Side-chain replacements in a minibinder against UniProt protein A7TQS6

Target, UniProt A7TQS6: MNEDGSVCNKILIAFQDNDQIANLKESVLGEVFRLDKANTNHDENIIKGLTWSTKYYEVRYDLYVDTFDDFEEWCKDLISSEYDDLREVLSGIIVIDSYTMEKDKIDQNKLLGQLGSVLQDKFFVFMNTNKDISQDVIDELNDDNSMQLTSDSGNSVEIINYHNVSNLKLNQYNEKIGFERVREIIDTCEWSGGHRVQTVEAKADSTDVDLESVFNRLKEARLKYLEIEDEDEREQFALEISNEFAEFLQ

Starting binder: MSTEELMEELQRLWEEARSTDDPEKFRELLERMLELAQEAMELAENTEDPELRERYRRAMERLIKMIQRAIDAVDNGDLKRARRLLMWIEILMDLYHRLF

In silico complex, binder last:
């Protein structure tokens, strides 16, 4: 790869344009991305330089906020081969719209499956605003979508209820739901350019550990490894170093 | 003009197009963006590394197609679609900016 610039991850989030869109944007952007109303201009559809932080890593990303009138039209554009490069640059897609159970109106599940099939290792979330669909039905839909993947390299959509009508924290399988599930999906997606973060709790518990000394030790080990020409001796050295640092960093 | 300078000017035109309310001005800016992307594709032929040259050419070709779709949307009176395509154009511009 000849790309030497900084890696910048991108998330596309798209809202169906309806009379609730302002409230939905405020809620979803606030709960998922920690963007409050004071920090988000309603006219800004592109928010660059955000940081996604977990206790294990931090990455930088840009957030693209789209709107659409017709999901079918929007989705078909995104599926087409003309947008291959667009899809490749994304870390994932979140769509906010009403999920319909009506078979005859729009084959929404077919479109979600088609988009999922071209979204390789990118996350794909459909946040359902339809209050009439229970969590148990959502769980069955997600199981069915997962089983119906036709490509090993594709990804299935995960449908997540926006409304928590039952006021539950977990579904019937003890899995997170709602906004916490969306954040969990983003926490575990395929980012580029992340780096490990040392947590405050780990630092407090490790008063005997000198991190500068550990880094210096790793640097010395790398230099010694590169100097060893004998294959068997090199392998044994690597094993010794791995054991030393595994024990040291517990 | 270097490829990097062309992309910076393309970004400037994009920002101006995003901020204008006048459909005629909006279309004019899209046309200027199209001309600039076409120049960048022609300049990419002068790139010495064959693999990098092909990547630049392919990138500009796809960007050109997307700008053309935005212009077509304006000509069809679908300004909402044209403005959506402008956002997607920025995503592609940012991707391709990394190539140089």
């Amino acid at each position: 790869m000849n790309e030497d610039g900084s890696v910048c991850n991108k998330i596309l989030i798209a809202f169906q344009d309806n009379d609730q869109i302002a409230n939905l944007k405020e809620s979803v952007l606030g709960e998922v991305f920690r963007l409050d109303k004071a920090n988000t201009n309603h006219d800004e559809n592109i928010i660059k330089g955000l940081t996604w932080s977990t206790k294990y890593y931090e990455v930088r990303y840009d957030l693209y906020v789209d709107t659409f009138d017709d999901f079918e039209e929007w989705c078909k554009d995104l599926i087409s081969s003309e947008y291959d490069d667009l899809r490749e640059v994304l870390s994932g897609i979140i769509v906010i719209d009403s999920y319909t159970m009506e078979k005859d109106k729009i084959d929404q599940n077919k479109l979600l499956g088609q988009l999922g099939s071209v979204l390789q290792d990118k996350f794909f979330v459909f946040m359902n605003t339809n209050k009439d669909i229970s969590q148990d039905v959502i769980d069955e839909l997600n199981d069915d979508n997962s089983m119906q993947l036709t490509s090993d390299s594709g990804n299935s959509v995960e449908i997540i209820n926006y409304h928590n009508v039952s006021n539950l924290k977990l579904n019937q399988y003890n899995e997170k739901i709602g906004f916490e599930r969306v954040r969990e999906i983003i926490d575990t997606c395929e980012w580029s350019g992340g780096h490990r973060v040392q947590t405050v709790e780990a630092k407090a518990d490790s008063t005997d550990v000198d991190l500068e000394s550990v880094f210096n030790r790793l640097k010395e080990a790398r230099l010694k490894y590169l100097e060893i020409e004998d294959e068997d001796e090199r392998e044994q050295f690597a094993l010794e170093i791995s054991n030393e640092f595994a024990e040291f960093l517990q | 003009m270097s490829t990097e300078e062309l992309m910076e000017e393309l970004q400037r035109l994009w920002e101006e197009a995003r901020s204008t309310d006048d459909p005629e001005k909006f279309r004019e800016l899209l046309e200027r963006m199209l001309e600039l992307a076409q120049e960048a594709m022609e300049l990419a032929e002068n790139t010495e590394d064959p693999e990098l040259r092909e990547r630049y050419r392919r990138a500009m070709e796809r960007l050109i197609k997307m700008i053309q779709r935005a212009i077509d949307a304006v000509d069809n009176g679908d300004l909402k679609r044209a403005r959506r395509l402008l956002m997607w154009i920025e995503i592609l511009m940012d991707l391709y900016h990394r190539l140089f």

Nothing was measured in the laboratory; all structures and effects on binding are a model's predictions.

The first mutant was R62F+M66Y+M87K. Binder R62 had formed a salt bridge with target D85, M66 had rested on target Y83, and M87 had lain against target I46 and Y64 through D66. The mutant ranked worse than the starting design, which remained the current lead. The binder shifted, F62 lost the salt bridge, and K87 met only target N45. A charged lysine probably suited the methionine's largely nonpolar site poorly.

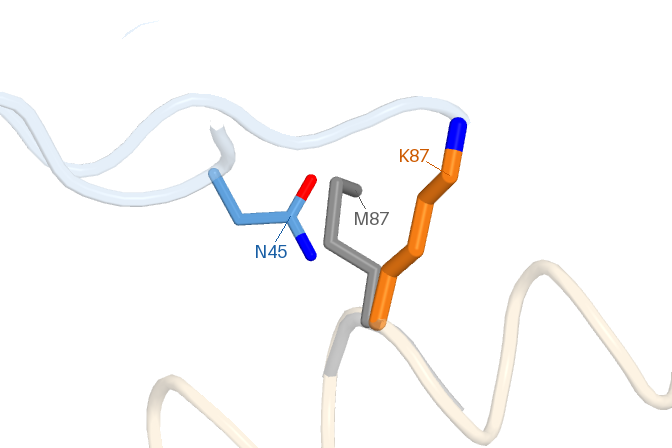
M87K near target N45, with the old binder laid onto the new pose, the old side chain gray, the new one orange and target residues blue. Here and below, any dashes link polar atoms that lie close in one sampled model; the description keeps to bonds found in a majority of the models.

In R55E+R58E+H97E+R98E, only binder R98 had made steady contact, touching target V7 and C8 close to the positive K10. This mutant scored far above the start and became the current lead. E98 lay against target S6 and V7, while the other glutamates found no steady partner. Relief of repulsion from target K10 was a plausible cause, although no replacement was tested alone.

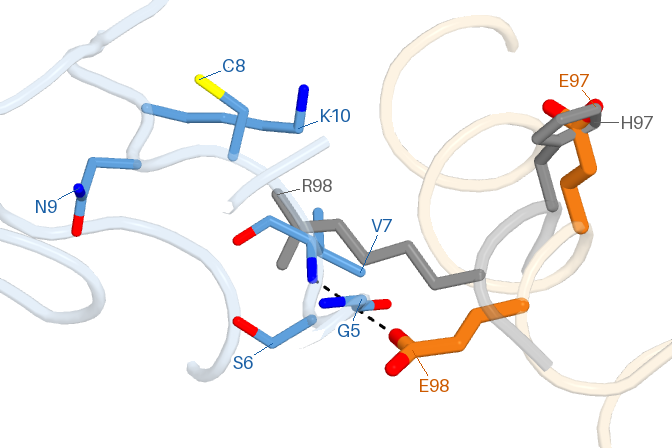
R98E and H97E, with target G5 through K10.

Next came R62H+E90Y+L92W. Binder R62 had paired with target D85, E90 had bonded to target K48 and Y64, and L92 had touched target D85 and L86. The combination was predicted to weaken binding greatly and was dropped. The salt bridges at 62 and 90 vanished, though Y90 hydrogen-bonded to target K48 and W92 reached target Y83. The added bulk apparently could not make up for lost charge pairing.

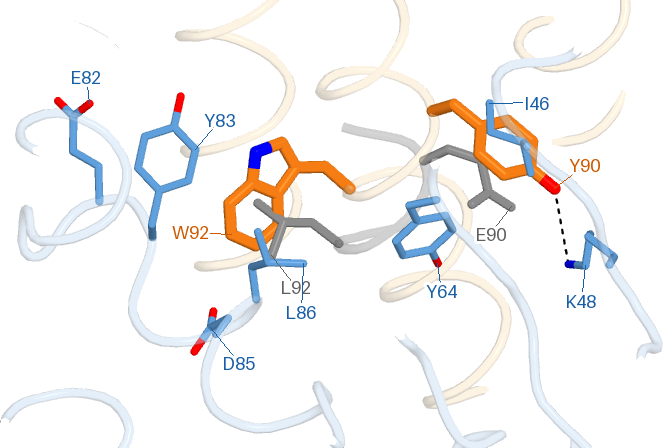
E90Y and L92W, with target I46, K48, Y64, Y83, D85 and L86.

M66L+L85M+D94E altered binder M66, which rested on target Y83, L85, which grazed it, and D94, which paired with target K10. It was predicted to be neutral and was not kept. The longer E94 also paired with target K48 but stayed near the negative target D62, while the other positions changed little in their contacts.

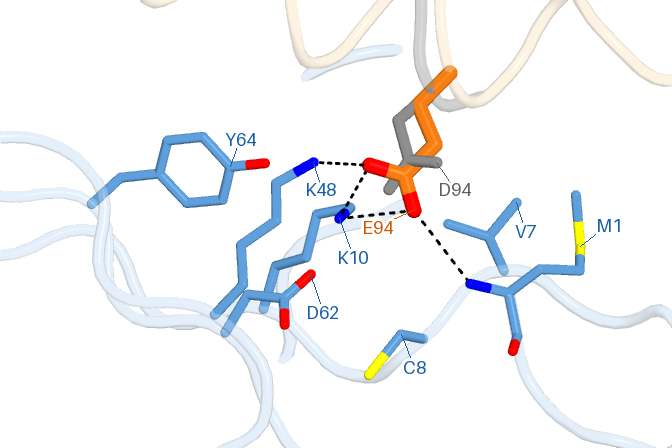
D94E, with target M1, K10, K48 and D62.

In W14Y+L92F, binder W14 had leaned on target I46, and L92 on target D85 and L86. The mutant ranked far worse than the current lead and was discarded. Y14 only skimmed target I46, and F92 lost target L86. Either loss of nonpolar contact could have been responsible.

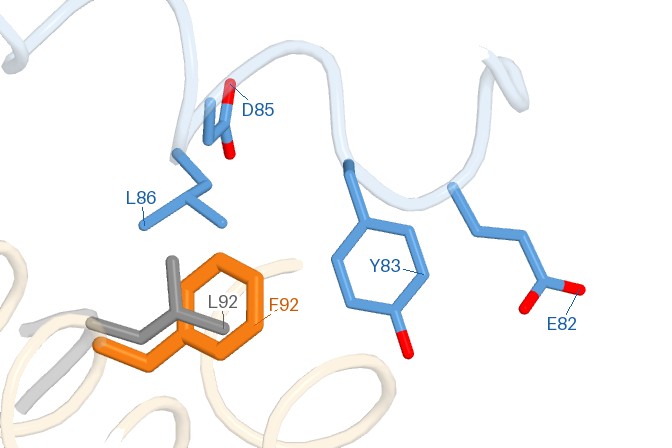
L92F, with target E82, Y83, D85 and L86.

M66F+L85Y+D94E+L95I revisited binder M66 and L85, near target Y83, and D94, paired with target K10, while binder L95 had touched target D85 and V89. Predicted to strengthen binding, it became the current lead. F66 spanned target Y83 and L86, E94 paired with target K10 and K48, I95 added target V7, and Y85 stayed peripheral. Since D94E had also appeared in a neutral mutant, wider nonpolar contact at 66 or 95 seemed the likelier explanation.

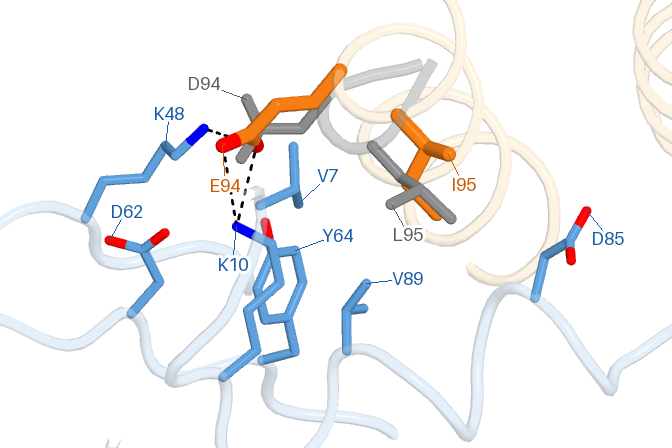
D94E and L95I, with target V7, K10, K48, D85 and V89.

R18W+R84F+I95N followed. Binder R18 had formed a salt bridge with target E44, R84 another with target D66, and I95 had covered target V7, D85 and V89. The set was predicted to be strongly deleterious and was left behind. Both new rings found contacts but could not keep the salt bridges, and N95 scarcely reached the target. Lost charge pairs and a polar amide facing valines may both have hurt.

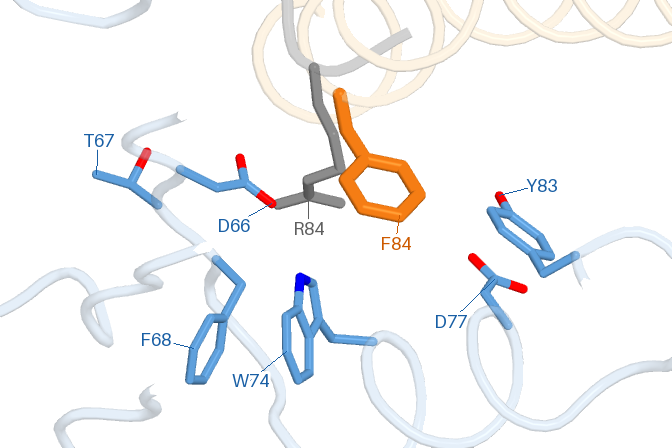
R84F, with target D66, W74, D77 and Y83.

In R18N+W88M+I91W, binder R18 had paired with target E44, W88 had nestled among target L12, L78, Y83 and L86, and I91 had met target K10, Y64 and L86. This mutant scored below the current lead, which was retained. The binder moved, N18 lacked the salt bridge, M88 lost target L12 and L78, and W91 lay against target V7, D85 and V89 instead. Moving bulk from 88 to 91 probably spoiled the fit.

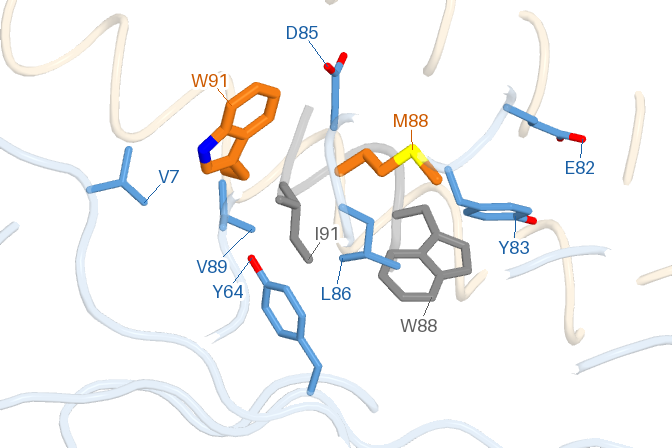
I91W and W88M, with target V7, Y64, Y83, D85, L86 and V89.

E15R+R18Q+K80R+I91L again changed binder R18, the partner of target E44, and I91, beside target K10, Y64 and L86. Binder K80 had paired with target D17 and D69, and E15 had no steady contact. The mutant ranked slightly better and became the current lead. L91 added target V89, R80 kept its salt bridges while lying against target D17, and Q18 hydrogen-bonded to target N45. A closer fit at 80 or 91 may have supplied the small gain.

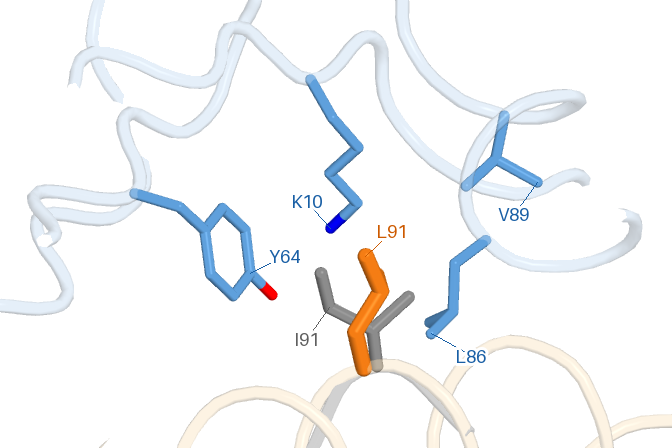
I91L, with target K10, Y64, L86 and V89.

The next mutant was Q18Y+W88R+E90Q+E97K. Binder Q18 had bonded to target N45, W88 had occupied the target's leucine-lined pocket, E90 had bonded to target K48 and Y64, and E97 had brushed target M1. It scored far below the current lead and was dropped. In a shifted complex, R88 lost target L12 and L78, Q90 retained only target I46, and K97 approached the positive target K48. An emptied pocket and less favorable charges around that lysine were likely contributors.

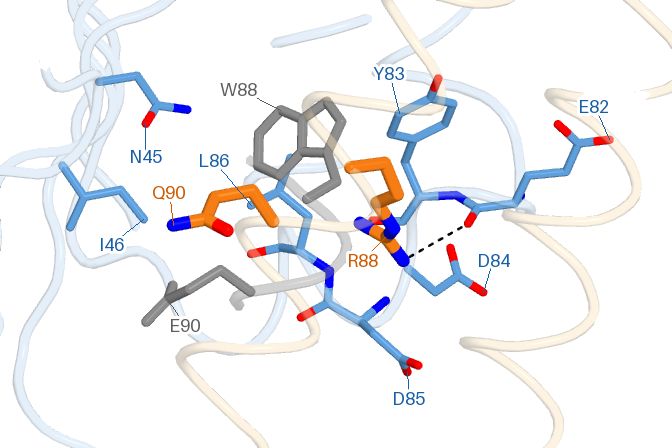
W88R and E90Q, with target I46, E82, Y83, D85 and L86.

R15E+Q18R restored two original binder residues, where R15 had lacked a steady partner and Q18 had bonded to target N45. It ranked about level with the current lead and was not adopted. R18 regained its salt bridge with target E44. The tie suggested that the earlier slight gain had come from K80R, I91L or both.

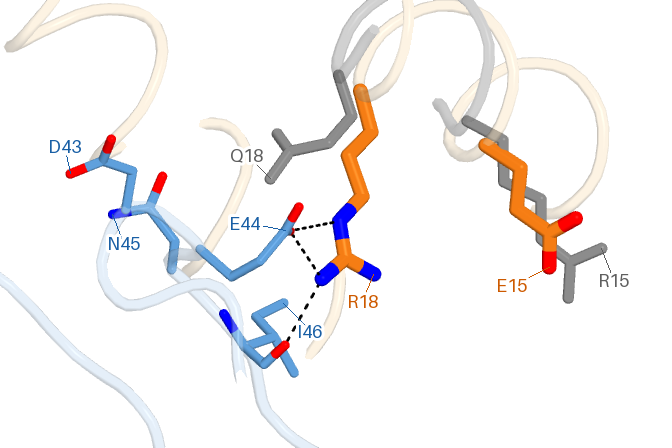
Q18R and R15E, with target D43 through I46.

In M7L+Q18Y+Y56F+E98A, binder M7 and Y56 had made no steady contact, Q18 had bonded to target N45, and E98 had grazed target M1 and G5. The set was predicted to be slightly beneficial and became the current lead. Y18 lay against target E44 and hydrogen-bonded to it and to the backbone of target N45 and I46. The other new residues had no steady target contact, so the ring may have helped, though its effect was not isolated.

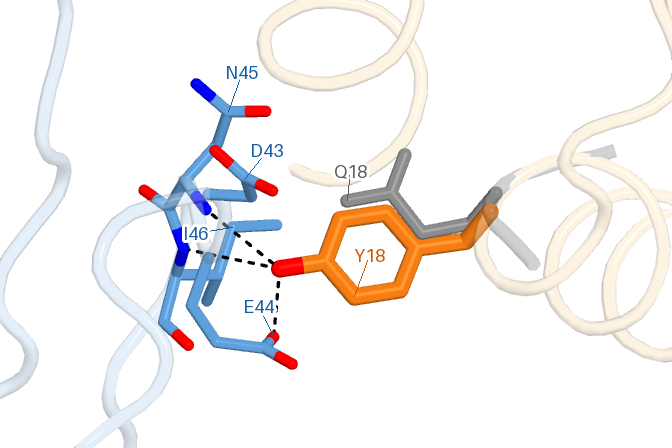
Q18Y, with target D43, E44, N45 and I46.

R15E+M93F changed two binder residues without steady target partners. It scored about the same as the current lead, which stood. Neither new side chain engaged the target, which probably explained the tie.

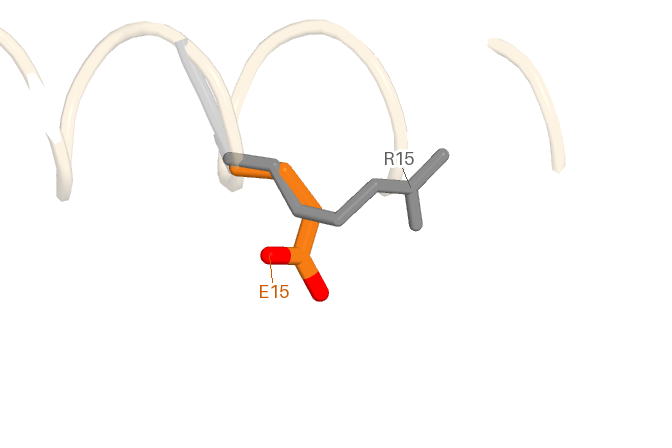
R15E, with no target residue close enough to be drawn.

T20L replaced a binder loop residue that had made no lasting contact with the target. It was predicted to be neutral and was not carried forward. The leucine likewise found no partner.

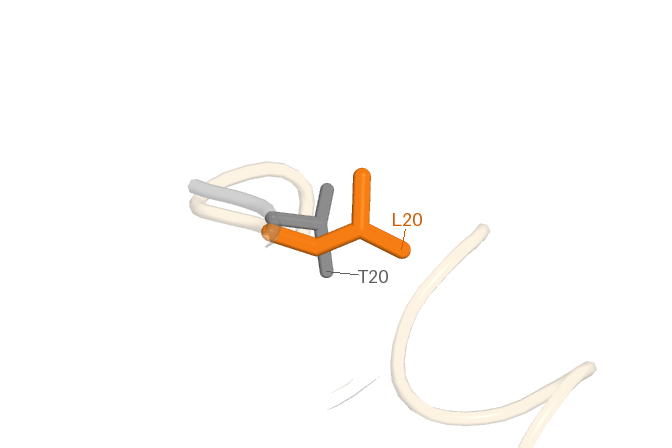
T20L, with no target residue near enough to show.

In R15K+Y18F+S19K, only binder Y18 had engaged the target, along the loop from E44 to I46. The mutant ranked alongside the current lead and did not displace it. F18 still lay against target E44 but made no hydrogen bonds, and neither lysine made steady contact. The tyrosine's hydrogen bonds therefore seemed dispensable.

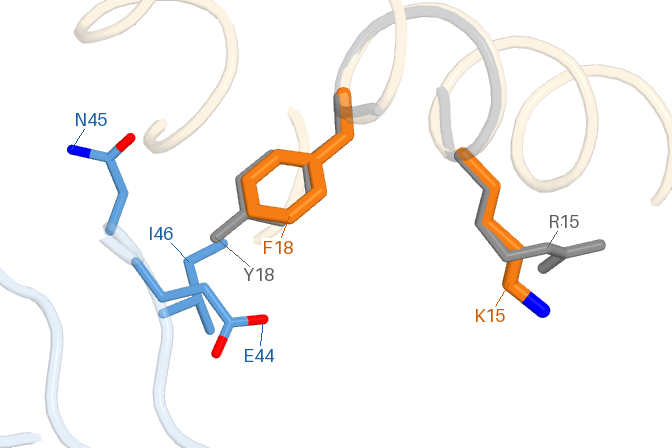
Y18F and R15K, with target E44, N45 and I46.

The best design overall, which ranked far better than the start and had a confidently predicted interface, carried M7L+E15R+R18Y+R55E+Y56F+R58E+M66F+K80R+L85Y+I91L+D94E+L95I+H97E+R98A.

Its sequence: MSTEELLEELQRLWREAYSTDDPEKFRELLERMLELAQEAMELAENTEDPELREEFREAMERLIKFIQRAIDAVDNGDLRRARRYLMWIELLMEIYEALF

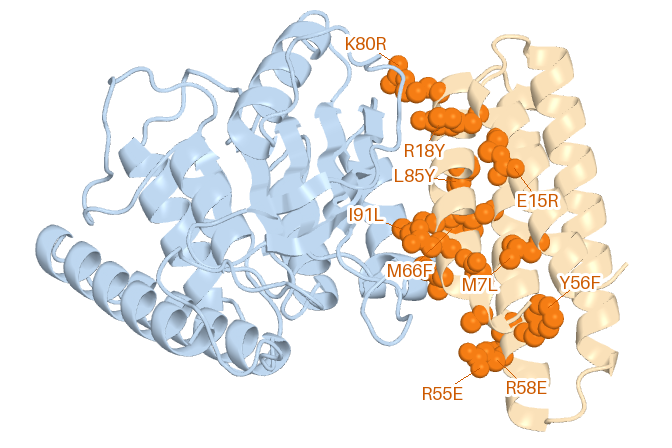
The whole final complex, with the target pale blue, the binder pale orange and side chains that differ from the start as orange spheres.

The predictions favored an interface carried by the binder's fourth helix, with a nonpolar center. Binder M87 lay against target I46 and Y64, the large W88 reached target L12 and L78, and aliphatic residues at 91, 92 and 95 together covered target V7, L86 and V89. Aromatic residues at binder 14, 18 and 66 flanked this helix. Its charges complemented the target's: positive at binder 80, 81 and 84 opposite target D17, D69, E73 and D66, and negative at binder 90 and 94 opposite target K48 and K10.

Because most replacements came in groups, the features to avoid were inferred. The predictions disfavored designs with positive charge at binder 87, 88, 97 or 98, smaller residues at 14 or 88, aromatic bulk at 91 or 92, a polar residue at 95, or loss of charge at 62, 84 or 90. They were largely indifferent to the replacements tried at binder 15, 19, 20 and 93.